Reshaping a minibinder against an AMP-binding enzyme domain

The binder covered a patch of loops and neighbouring helices on an AMP-binding enzyme C-terminal domain-containing protein from Paracoccaceae. This surface mixed nonpolar side chains and exposed backbone with charged residues. All structures and binding outcomes described here were computed, and none was measured.

Target sequence: MGSTYREALLNQDIYAEGTHLRTGDLGRLDADKFLFITGRAKDLIIRGGHNVDPLMIEDAIMRHPLVGYAGAIGQPDARAGEVPCVYVELIEGAKLTSAELMTFAEAEISDVAALPKYIEILPSLPKTVVGKVFKPDLRRMAITRVFDHALASAALGAQVKAVIESQDRGLVAQITYSRTSSAVQFTKDIPDIHQVLKDFLVRWEVIDHKL

Starting binder, 70 residues: MSREEEREARKMADYLERIGRKHNRGELEAALRNIPLPRLQEFLGLPPSTSEEETVREAIRYLRERGVIR

In the starting model, the binder's first helix lay against the target from Met62 to Pro65 and reached the helix carrying Phe104. Its second helix, the following loop and its third helix met target Leu66 and the loop from Ile91 to Lys95. Each trial was built on the current lead, the best design up to that point, and compared with it.

Trial 1 combined K11F, M12F and P36Y. In the binder's first helix, Lys11 had hydrogen-bonded to the backbone of target Met62 and rested against Arg63 and Pro65, while Met12 also touched Pro65. Binder Pro36, in the loop, had sat against target Ile91, Gly93 and Ala94. The swaps were predicted to weaken binding greatly. The variant could not be placed reliably on the target, so its contacts were unknown. The aromatic rings may have been too bulky, but no single swap could be blamed.

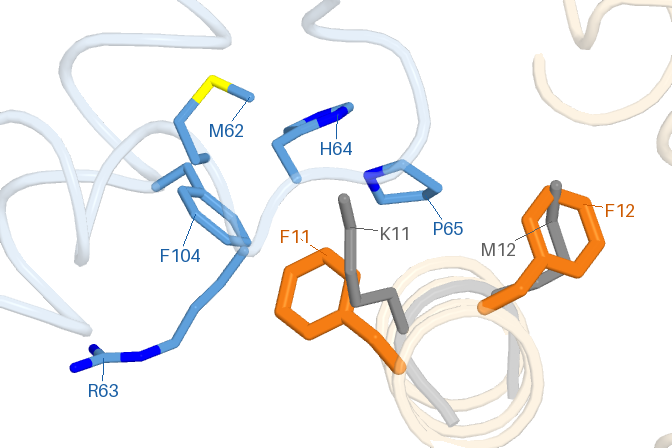
K11F and M12F, overlaid on the earlier pose near target Met62, Arg63 and Pro65, with old side chains gray, new ones orange and target residues blue. Only one of the repeated predictions is pictured each time, with dashes for its possible hydrogen bonds; only those that persist from model to model count as bonds in the text.

Trial 2 paired M12F with N34S. Binder Met12 had touched target Pro65, and Asn34, in the second helix, had lain against target Lys95 and shared a backbone-to-backbone hydrogen bond with it. The predicted effect was strongly negative, and no dependable pose emerged. Serine has the same backbone groups as asparagine, so a lost side-chain contact, a shift in local shape or the larger ring at position 12 could have been responsible.

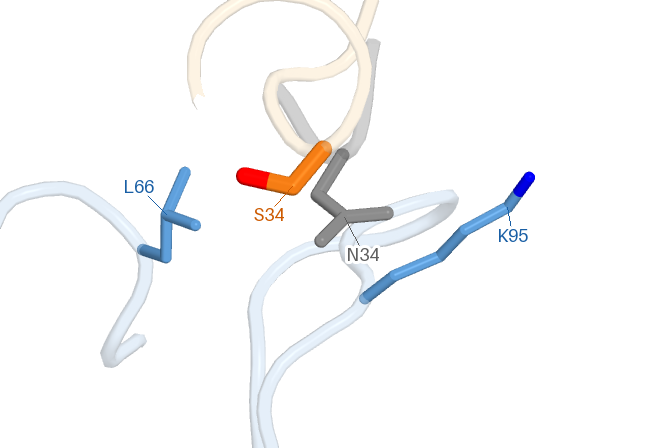
N34S beside target Leu66 and Lys95.

Trial 3 made K11R, I35L and R39P. Binder Lys11 had bonded to the target's Met62 backbone, Ile35 in the loop had touched target Leu66, and Arg39 in the third helix had leaned on target Ile91. Predicted binding fell sharply, leaving the binder's position uncertain. Proline lacks a backbone amide hydrogen and may have disturbed the helix, although the two conservative swaps could also have spoiled a close fit.

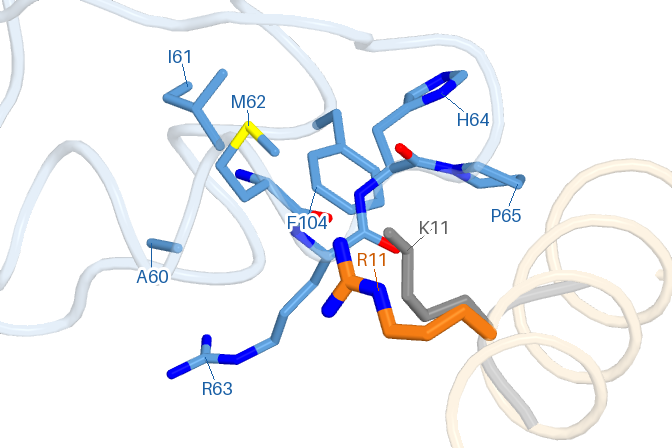
K11R, overlaid on the earlier pose, with target Ala60 through Pro65 and Phe104.

Trial 4 brought N34Q and I35L to the binder residues that had touched target Lys95 and Leu66, respectively. The pair was predicted to weaken binding substantially, and no trustworthy complex was obtained. Glutamine adds only a methylene group and leucine merely moves a branch, which suggested that exact shape mattered in this stretch.

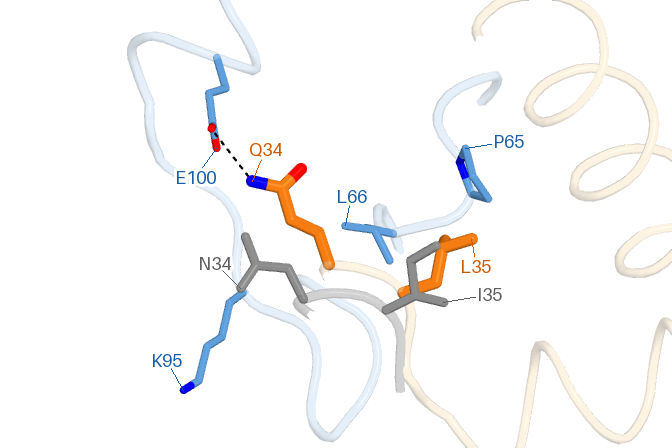
N34Q and I35L near target Pro65, Leu66 and Lys95.

Trial 5 made the single swap A31L in the binder's second helix, where alanine had no lasting contact with the target. The predicted effect was positive, and the variant became the current lead. Leu31 only grazed target Glu100, too little to explain the gain. The larger nonpolar side chain may have helped the binder's own helices settle together.

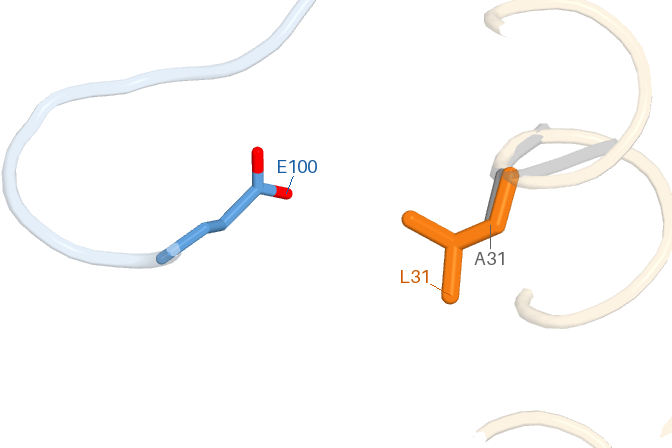
A31L beside target Glu100.

Trial 6 introduced R18Y in the first helix. Binder Arg18 had lain against target Phe104 and formed a salt bridge with Glu108. The swap was predicted to weaken binding and was dropped. Tyr18 kept the Phe104 contact but lost the salt bridge, and its ring apparently gained nothing to make up for that.

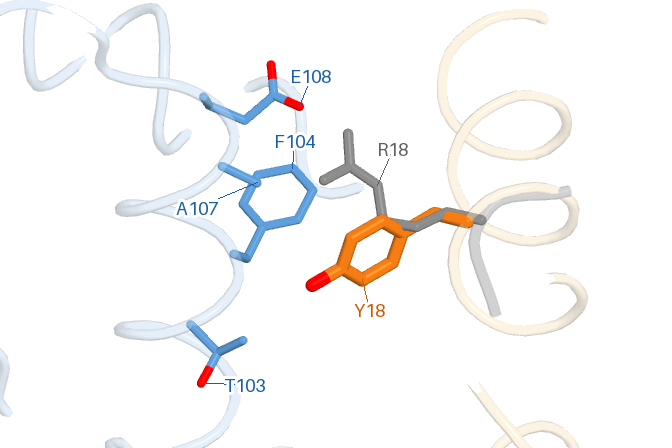
R18Y with target Thr103, Phe104, Ala107 and Glu108.

Trial 7 combined K11Y, L31F and I35Y. Binder Lys11 had engaged target Met62, Arg63 and Pro65, while Leu31 had brushed target Glu100 and Ile35 had met target Leu66. Modelled binding was far weaker, with no settled placement. As in trial 1, several added rings may have needed more room than the interface offered.

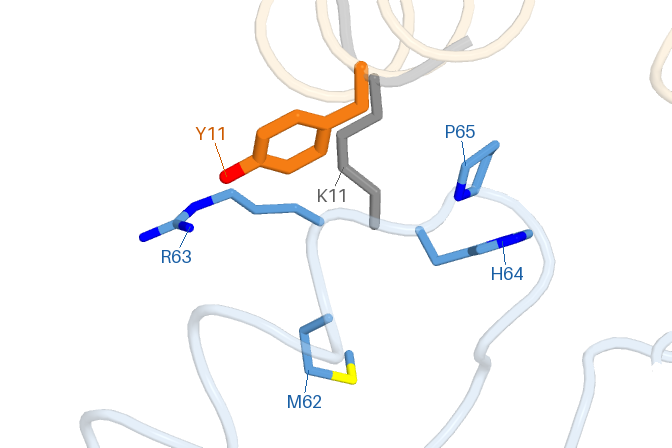
K11Y, overlaid on the earlier pose, with target Met62 through Pro65.

Trial 8 made E8R, N34A and R39Y. Binder Glu8, in the first helix, had no regular partner on the target, whereas Asn34 and Arg39 had touched target Lys95 and Ile91. The predicted effect was large and negative. New contacts could not be assigned, but changing the partners of both ends of that target loop may have loosened the fit.

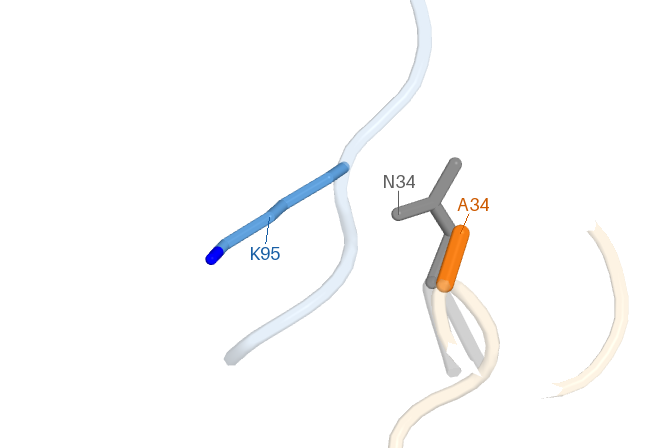
N34A beside target Lys95.

Trial 9 paired R18H with N34M. Binder Arg18 had reached target Phe104 and Glu108, and Asn34 had met target Lys95. Together the swaps were predicted to weaken binding severely, and the pose was unresolved. Histidine is shorter than arginine and mostly neutral, so it was probably a poor partner for Glu108, though the methionine may have contributed too.

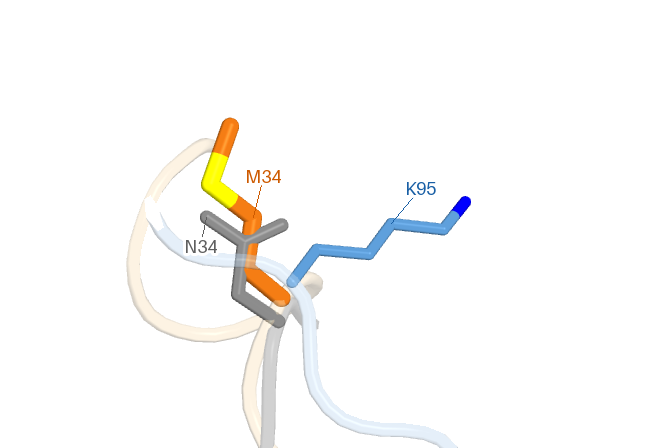
N34M beside target Lys95.

Trial 10 introduced Y15S, L31K and P36N. Binder Tyr15, in the first helix, had covered target His64 and Pro65, Leu31 had skimmed target Glu100, and Pro36 had nestled against target Ile91, Gly93 and Ala94. Predicted binding dropped steeply, and no convincing arrangement was found. Polar replacements for the two rings plausibly removed useful packing, and any attraction between the new lysine and Glu100 was not enough to compensate.

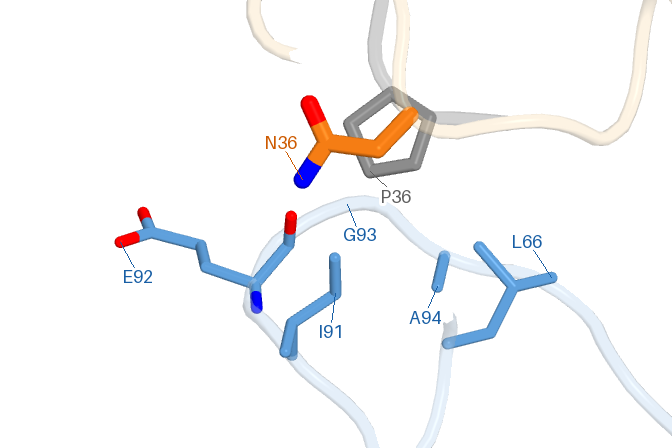
P36N, overlaid on the earlier pose, with target Leu66 and Ile91 through Ala94.

Trial 11 made A9R in the first helix and A30R in the second. Neither alanine had touched the target consistently. The pair was predicted to strengthen binding, and both swaps joined Leu31 in the current lead. Binder Arg30 formed a salt bridge with target Glu100, while Arg9 found no stable partner. The long, positive side chain reaching an acidic residue was the likelier source of the gain, although neither swap was tested alone.

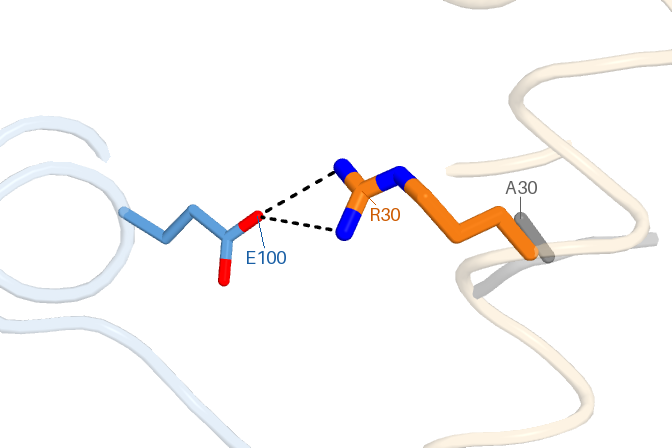
A30R beside target Glu100.

Trial 12 paired K11L with L31M. Binder Lys11 had bonded to the target's Met62 backbone and touched Arg63 and Pro65, while Leu31 had just reached target Glu100. The predicted effect was strongly negative. Leu11 retained only the Arg63 contact, whereas Met31 brushed Glu100 as before. This pointed toward position 11, since a leucine side chain cannot donate a hydrogen bond, but it did not clear the methionine.

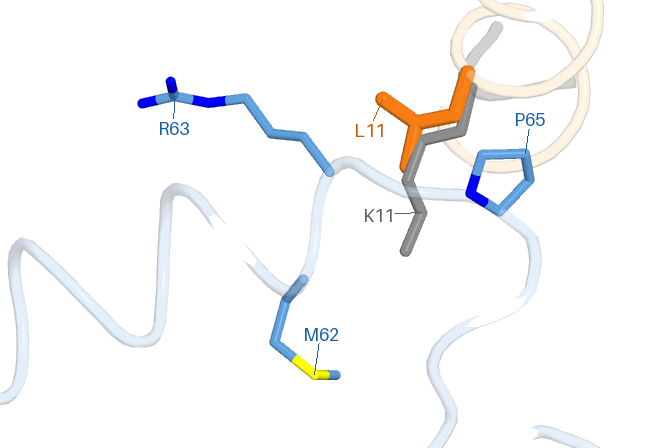
K11L with target Met62, Arg63 and Pro65.

Trial 13 tested A13R, at a first-helix position with no persistent target contact. Predicted binding was essentially unchanged, and the swap was not kept. Arg13 did not engage the target either, suggesting that extra positive charge was not sufficient by itself.

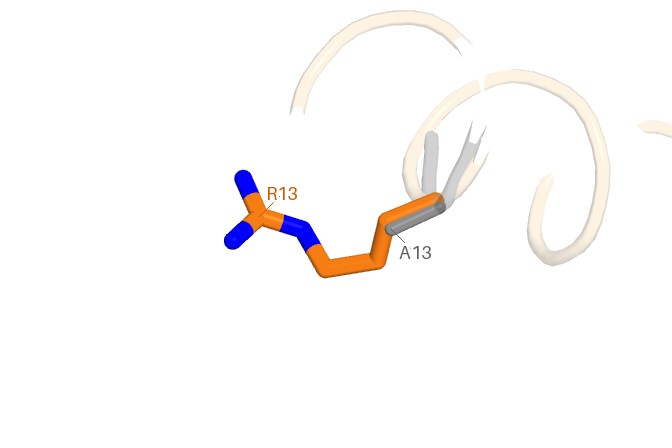
A13R on the binder, with no target residue near enough to be drawn.

Trial 14 combined E4R, R18F and K22R in the first helix. Binder Glu4 and Lys22 had no sustained target contacts, while Arg18 had touched target Phe104 and paired with Glu108. The set was predicted to strengthen binding, and all three swaps entered the current lead. Phe18 gave up the salt bridge but spread across target Thr103, Phe104 and Ala107. Binder Arg22 lightly touched Thr103, and Arg4 remained unengaged. Broader nonpolar packing may have repaid the lost charge pair, as the narrower contact of tyrosine in trial 6 had not. The accompanying swaps meant that phenylalanine could not take sole credit.

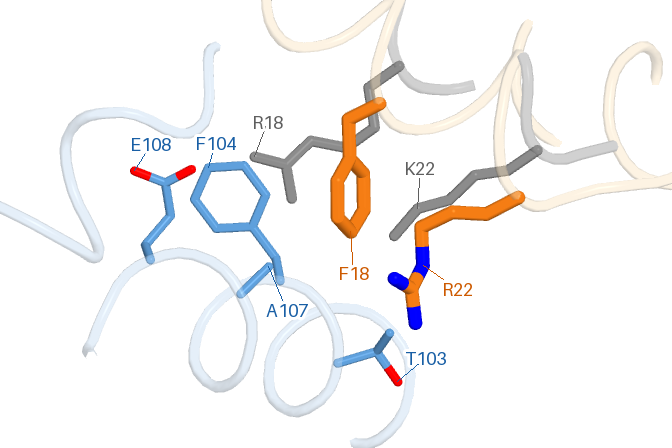
R18F and K22R with target Thr103, Phe104, Ala107 and Glu108.

Trial 15 made F18R, R30K and P36L. Binder Phe18 had covered the target helix around Phe104, Arg30 had paired with target Glu100, and Pro36 had fitted against target Ile91, Gly93 and Ala94. Binding was predicted to be far weaker, and the contacts could not be read reliably. Earlier leads had tolerated Arg18 and lysine kept the charge at position 30, so losing the loop's rigid proline was a reasonable but unproven suspect.

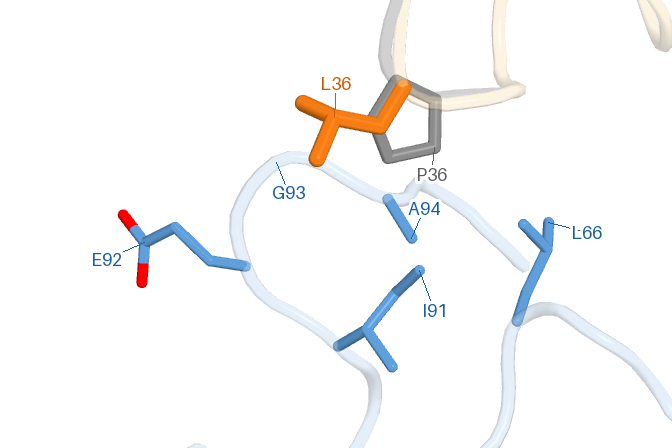
P36L, overlaid on the earlier pose, with target Leu66 and Ile91 through Ala94.

Trial 16 introduced Y15H, N34D and R39N. In the current lead, binder Tyr15 touched target Phe104 as well as His64 and Pro65, while Asn34 and Arg39 met target Lys95 and Ile91. The predicted effect was heavily negative, with no credible bound position. The shorter side chains at positions 15 and 39 may have lost more packing than any attraction between aspartate and Lys95 could offset.

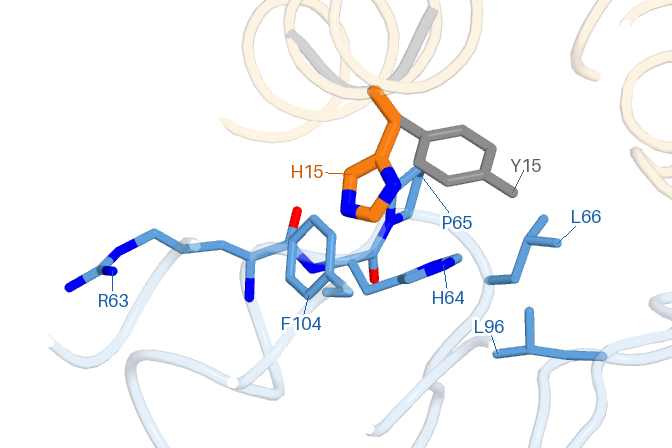
Y15H, overlaid on the earlier pose, near target His64, Pro65 and Phe104.

The best design overall came from trial 14 and carried E4R, A9R, R18F, K22R, A30R and A31L. It was predicted to bind far more strongly than the starting binder, and its interface was modelled with confidence.

Final sequence: MSRREERERRKMADYLEFIGRRHNRGELERLLRNIPLPRLQEFLGLPPSTSEEETVREAIRYLRERGVIR

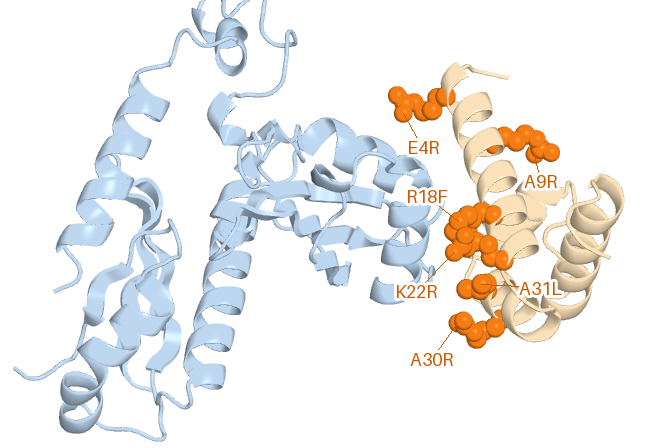
The final complex, with the target pale blue, the binder pale orange and the side chains that differed from the start shown as orange spheres.

The predictions favored preserving the contacts with the target's loops. On the binder's first helix, that meant Lys11 donating a hydrogen bond to the backbone of target Met62, nonpolar Met12 against target Pro65, and aromatic Tyr15 across target His64, Pro65 and Phe104. Further along, it meant Asn34 beside target Lys95, branched Ile35 on target Leu66, and compact Pro36 and long Arg39 against the target loop around Ile91. Every trial that altered these positions fared far worse, even with conservative swaps, although each changed several residues and so left their individual importance uncertain.

The predicted gains came with new contacts along the target helix from Glu100 to Ala107. There the favored binder offered phenylalanine at position 18 for broad packing, arginine at 30 for a salt bridge, and leucine at 31 at the edge of the interface. The predictions argued against tyrosine at 18, and against combinations that crowded the target's loops with aromatic rings, removed the lysine at 11, shrank Tyr15 or reshaped binder positions 34 to 36.